# Shaping a minibinder for a MaoC-like protein

The target is a bacterial MaoC-like domain-containing protein, or possibly one domain of it.

Target sequence: MVAEFANAAGDDNPIHHDPEFAATTRFGRPIASGPQTTALLLGLTASHFSKKGAILGLEFWVRFRQPIYADETIRLEWIVVKVTPNEKLKGEIVELRGRIKGQNGKTSLGAKGRVLVTDQL

Starting minibinder, 70 residues: SRLRFLQLFVQEVTGGTSELREATVEIPEDAPLDTEVTVPVTVYDADGNEVGTETRTITKAEIESILNDF

Predicted complex (target, then binder):
Amino acid sequence: MVAEFANAAGDDNPIHHDPEFAATTRFGRPIASGPQTTALLLGLTASHFSKKGAILGLEFWVRFRQPIYADETIRLEWIVVKVTPNEKLKGEIVELRGRIKGQNGKTSLGAKGRVLVTDQL
Amino acid sequence: SRLRFLQLFVQEVTGGTSELREATVEIPEDAPLDTEVTVPVTVYDADGNEVGTETRTITKAEIESILNDF
Repeated sequence: MVAEFANAAGDDNPIHHDPEFAATTRFGRPIASGPQTTALLLGLTASHFSKKGAILGLEFWVRFRQPIYADETIRLEWIVVKVTPNEKLKGEIVELRGRIKGQNGKTSLGAKGRVLVTDQL
Repeated sequence: SRLRFLQLFVQEVTGGTSELREATVEIPEDAPLDTEVTVPVTVYDADGNEVGTETRTITKAEIESILNDF
């Protein structure tokens, strides 16, 4: 999955592809790219809110805090912190805080998000 | 509004294989931190089809820990 995403994104960085190269680095094993882990976390908002209506991503801010290894079990979490009706956009602006928890229980990625949830596009 | 409570949704991903496990938890903002909620968790396969339901118990404190982790 990690190598496949990197290939699709045109990311030739050997840290995502080559176990022997990764073994020479401070990581020791292949790691997921930042873009991939971001896509997984943001994708959860799309999957969640699209069951209720249409969703448009407006804004996301992410911080990369710990490496995520290619074979690691991770937990993607979001909490809704504010909902603001918007008559012009015919929906609700939803503000979110998110994170990826690594296998060691530490936060690997922190996030803030802002999306529009609406019955109409 | 369906979002007047704390609302948490979660997915677990393992290596090159993932199953989506999704729950929505709603807890009043003024509830005590040790408040436990037992919620249904919907399980989806890789194609997005619902394949099952589980239950999980979580605390308000666990939900709020996300706010402190940015």

The site spans strands and a neighbouring helix. The binder's first strand pairs with the target backbone from E72 to V80, beside target helix residues L44 and H48. The binder's helix and tail lie across target strands bearing W61, R97 and R99.

All structures and binding effects here are computed, not measured. Each candidate is made from, and compared with, the working design, meaning the best so far.

## E22->D

Q: What happens when this acid in the binder's second strand is shortened?

A: The mutation is predicted to impair binding. Binder E22 forms a salt bridge with target K51. Aspartate may lack the reach, but no reliable pose emerges to confirm this.

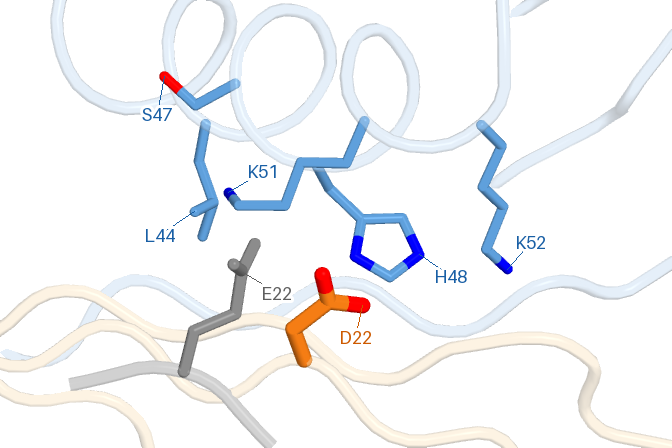
E22->D overlaid on the earlier pose, with the old side chain gray, the new one orange, and target H48, K51 and K52 blue. Only one of the repeated predictions is pictured each time, with dashes for its possible hydrogen bonds; some don't hold up in repeat predictions, and the text doesn't count them.

## G16->I + F70->L

Q: How does the binder fare with isoleucine in a loop and leucine at its tip?

A: Impaired binding is predicted, with no dependable pose. Binder G16 only grazes target M1, whereas F70 rests against target W61, R63 and G110 through K112. Leucine may cover that patch poorly, though either mutation could be responsible.

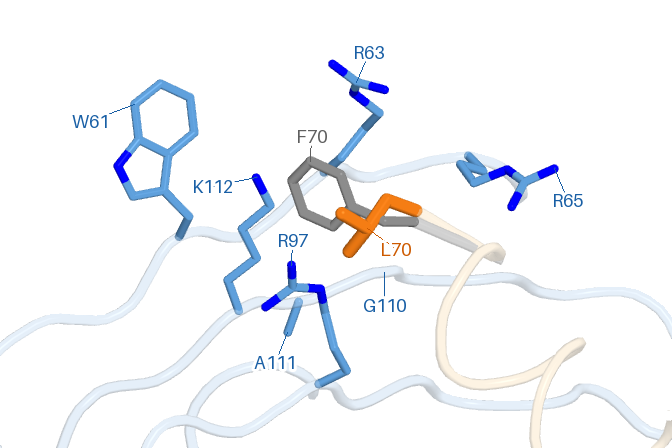
F70->L beside target W61, R63 and K112.

## Q7->E + Q11->E

Q: What if two first-strand glutamines become acids?

A: Predicted binding is essentially unchanged, so the starting design stays. Both positions keep their backbone hydrogen bonds, and binder E7 adds a hydrogen bond to target H48 and a salt bridge to K52. Losses elsewhere, including binder G15's bond to target E72, may offset these gains.

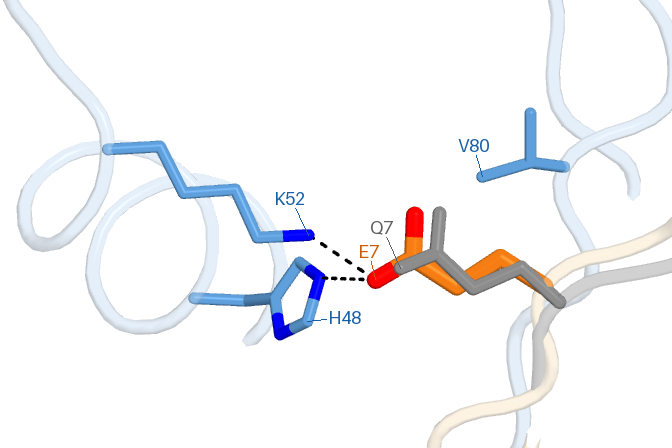
Q7->E with target H48, K52 and V80.

## Q7->Y + D69->Y

Q: Do tyrosines suit the first strand and the tail?

A: Together they are predicted to impair binding, and the binder's placement becomes uncertain. Binder Q7 lies against target V80, while D69 makes a salt bridge with target R99 and a hydrogen bond with T107. Losing that charge is one plausible cause.

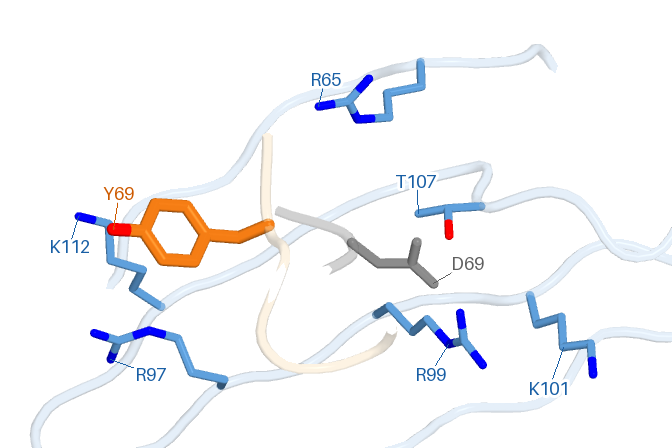
D69->Y near target R65, R99 and T107.

## L8->P + E12->M

Q: What do proline and methionine do in the first strand?

A: This pair is predicted to impair binding and yields no trustworthy pose. Binder L8 hardly meets the target, but proline lacks an amide hydrogen and may distort the pairing strand. Methionine also cannot reproduce binder E12's salt bridge to target R75.

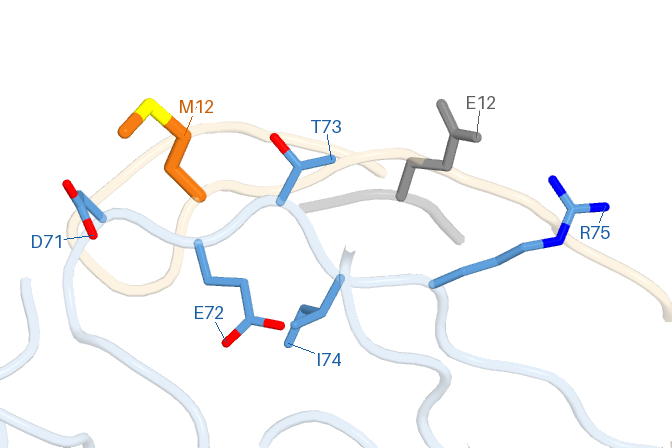
E12->M overlaid on the earlier pose, near target T73 and R75.

## F9->L + D69->Y

Q: Suppose the first strand trades a ring for leucine while the tail takes tyrosine?

A: The prediction is impaired binding, without a settled pose. Binder F9 nestles among target L44, T45, H48, F49, W78 and L96. Leucine may underfill this largely hydrophobic pocket, although its effect cannot be separated from the tail's lost charge.

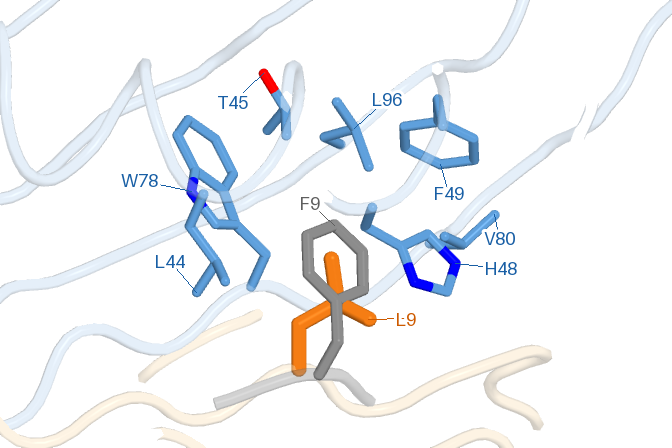
F9->L among target L44, H48, F49 and W78.

## I66->Q + L67->Y

Q: How do glutamine and tyrosine perform in the binder's helix?

A: They are predicted to impair binding, leaving the pose unresolved. Binder I66 sits against target E77, I79 and R97 through R99, and L67 touches target R97. Polar glutamine may be a poor match for the carbon-rich parts of that surface.

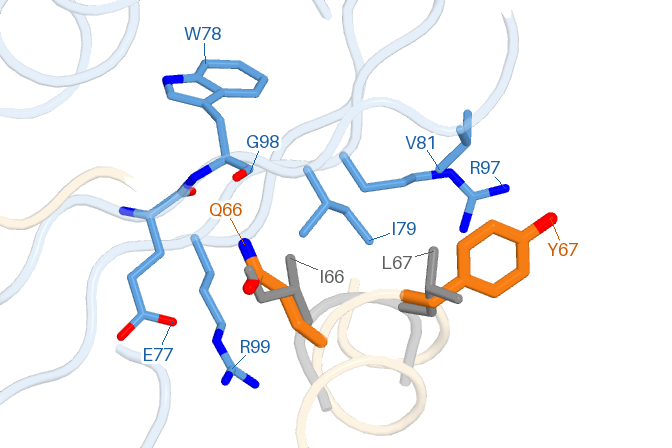
I66->Q + L67->Y facing target I79, R97 and R99.

## V10->R + L67->R

Q: What comes of placing arginine in both the first strand and the helix?

A: The combination is predicted to improve binding and becomes the working design. Binder position 10 shifts from target E77 to R75, despite the like charge, and makes a backbone hydrogen bond with target L76. Position 67 moves from target R97 to V81. Long, flexible side chains may suit this surface, but neither mutation can be credited alone.

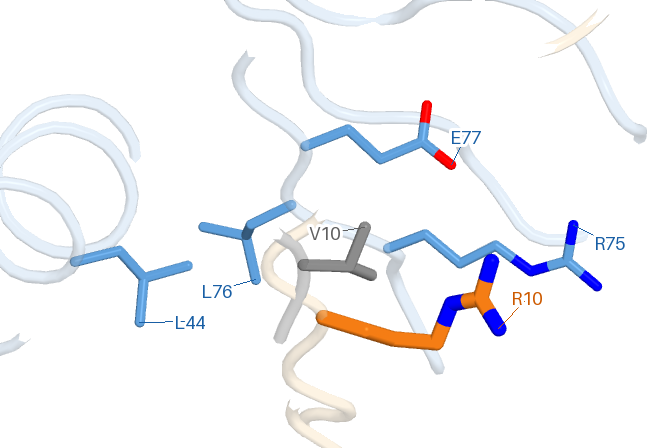
V10->R alongside target R75, L76 and E77.

## E12->Q + S65->D

Q: What if the first strand gives up an acid and the helix acquires one?

A: Binding is predicted to stay about level, and neither mutation is kept. Binder D65 replaces serine's hydrogen bond to target R99 with a salt bridge. Meanwhile Q12 loosens from target T73 and binder I66 loses some packing, perhaps cancelling any benefit.

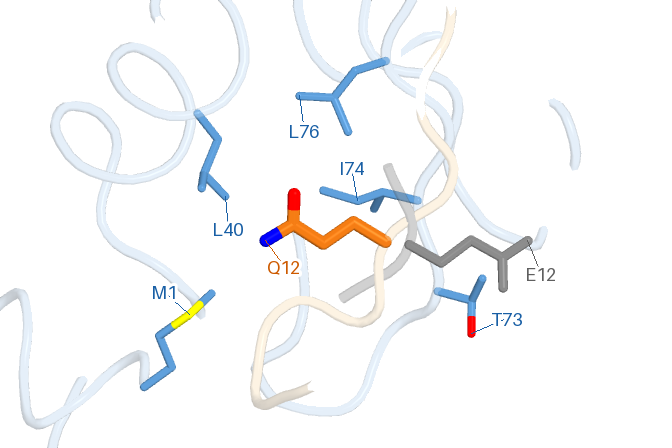
E12->Q near target T73 and I74.

## Q11->R + G16->L

Q: How about arginine in the first strand and leucine in the following loop?

A: Improved binding is predicted, and both enter the working design. Where binder Q11 leans on target L76, R11 also reaches target L44 and hydrogen-bonds to S47 and the L76 backbone. Binder L16 meets target L40 and I74, hydrophobic packing that glycine cannot offer. Either or both may contribute.

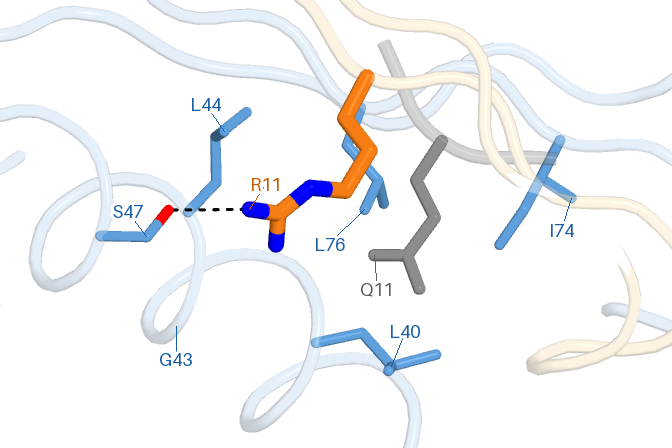
Q11->R with target L44, S47 and L76.

## T17->S + I63->K

Q: What follows from serine in the second strand and lysine in the helix?

A: This candidate is predicted to impair binding severely. Binder S17 and K63 settle against target M1 and I79 respectively, which their predecessors only brush, but binder L6 loses target I79. Placing a charge by that hydrophobic residue may be costly.

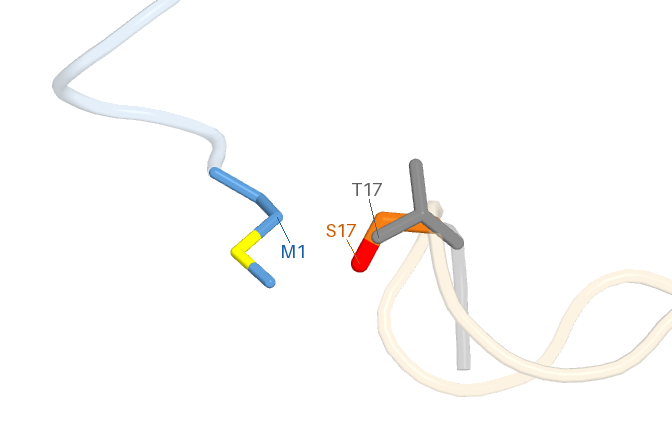
T17->S beside target M1.

## G15->N + D69->Y

Q: Does a loop asparagine go well with tyrosine in the tail?

A: The two are predicted to impair binding greatly. Binder N15 preserves the backbone bond to target E72. Y69 still touches target R99 and T107, but forfeits salt bridges to target R65 and R99 and the hydrogen bond to T107, making it the likelier culprit.

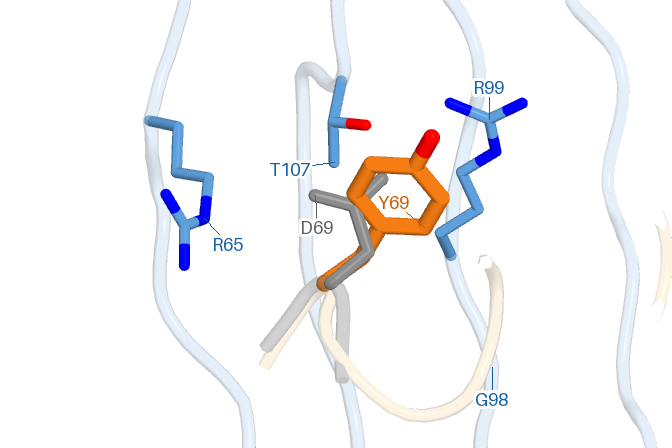
D69->Y with target R65, R99 and T107.

## T14->S

Q: Does one methyl group at the end of the first strand matter?

A: Removing it is predicted to impair binding. Serine retains the hydrogen bond to target T73 but loses threonine's packing there. Threonine's stronger preference for strands may also count.

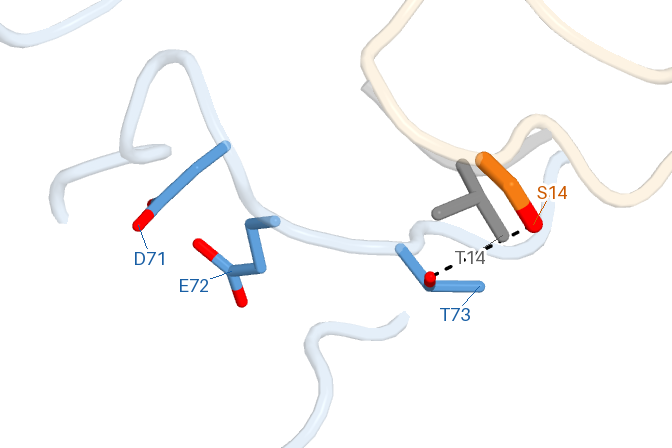
T14->S next to target D71, E72 and T73.

## E22->V

Q: How does valine serve in place of this second-strand acid?

A: It is predicted to impair binding sharply. Binder E22 only skims target K51 in the working design, and valine makes no lasting contact. Some packing disappears elsewhere, but the contacts do not explain so large an effect.

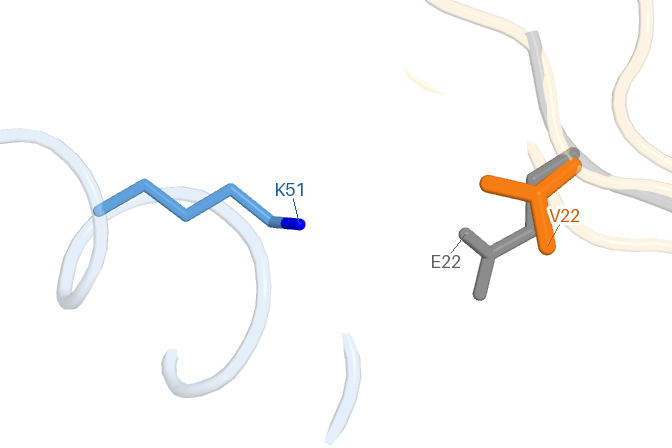
E22->V near target K51.

## E19->H

Q: And if another second-strand glutamate becomes histidine?

A: The mutation is predicted to improve binding greatly and joins the working design. Neither side chain steadily touches the target, so the contacts offer no explanation. An indirect effect on the binder's charge or shape is possible.

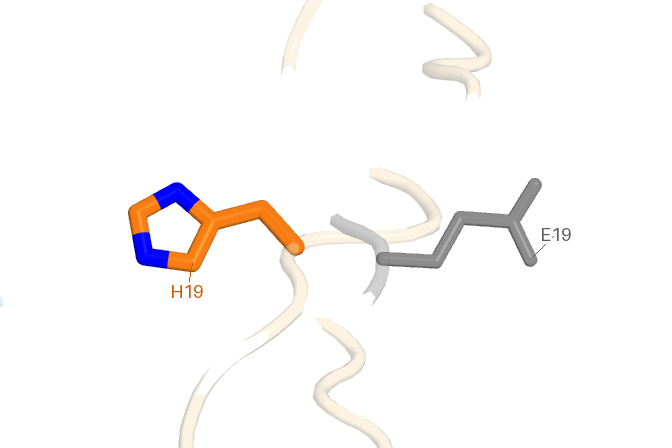
E19->H, with no target residue close enough to draw.

## Q7->E + L33->E

Q: What do acids in the first strand and a loop accomplish?

A: They are predicted to impair binding. Binder E7 keeps glutamine's contacts with target H48 and V80 and adds a salt bridge to K52, while binder position 33 stays off the interface. The contacts leave this unexplained, though losing leucine might unsettle the binder's fold.

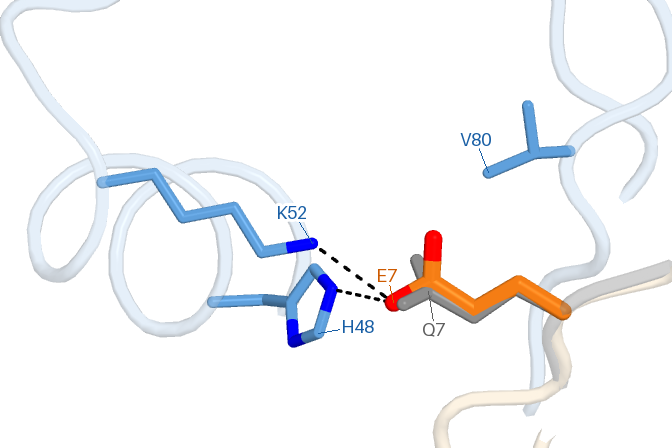
Q7->E beside target H48, K52 and V80.

## R10->W

Q: How does tryptophan compare with arginine at this first-strand position?

A: Predicted binding hardly moves, so R10 stays. Both lie against target R75 and E77. Tryptophan gives up the salt bridge to E77 but avoids repulsion from R75, and these effects may balance.

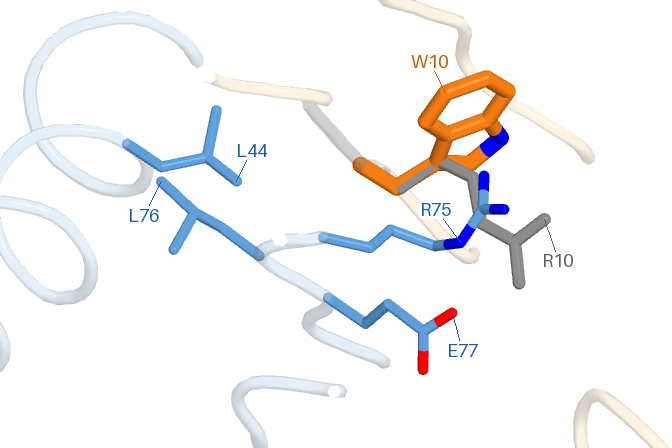
R10->W with target R75 and E77.

## I66->H + D69->W

Q: What happens with aromatic rings in the helix and tail?

A: Strongly impaired binding is predicted. Of binder I66's broad contact patch, H66 retains only target I79. W69 takes over target E77 and R97 through R99, but lacks aspartate's salt bridges and hydrogen bonds. The new packing apparently cannot repay the combined losses.

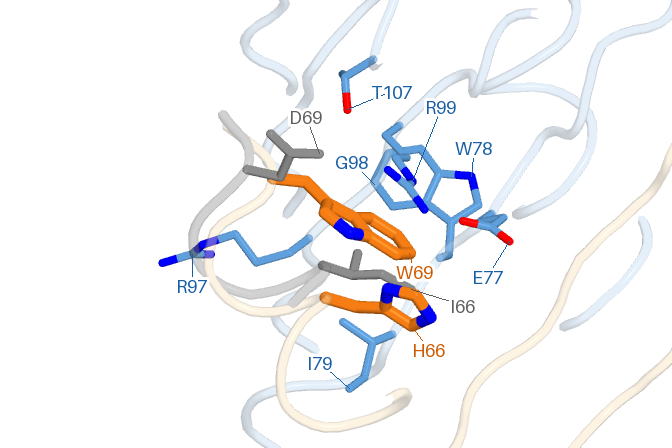
I66->H + D69->W near target E77, I79, R97 and R99.

## The design with V10->R + Q11->R + G16->L + E19->H + L67->R

The best design overall carries these five mutations. It is predicted to bind far better than the start, with a confidently modelled interface.

Final sequence: SRLRFLQLFRREVTGLTSHLREATVEIPEDAPLDTEVTVPVTVYDADGNEVGTETRTITKAEIESIRNDF

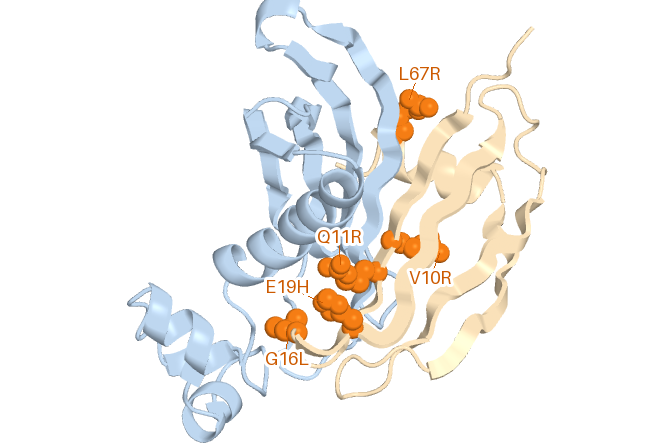
The final complex, with the target pale blue, the binder pale orange and the mutated side chains as orange spheres.

## What this target wants

The predictions favor a binder strand paired with the target backbone through positions 7, 9, 11 and 13, continuing to loop residue G15. Along it, they favor aromatic F9 in the pocket by target F49 and W78, and threonine at 14 against target T73. Position 10 accepts arginine or tryptophan. A long hydrogen-bond donor at 11 and a hydrophobic residue at 16 are favored as a pair, with L16 finally resting on target V2, A32 and L40.

At the binder's other end, the models favor hydrophobic I66 by target I79, acidic D69 between target R65 and R99, and aromatic F70 by target W61. These preferences, like that for F9, are inferred from paired mutations. In the second strand, E22 and H19 are favored for reasons the contacts do not settle.

The predictions argue against proline in the pairing strand, rings at binder position 69 and, tentatively, polar replacements for binder I63 or I66. An added salt bridge does not guarantee better predicted binding, so weigh each new contact against what the candidate gives up.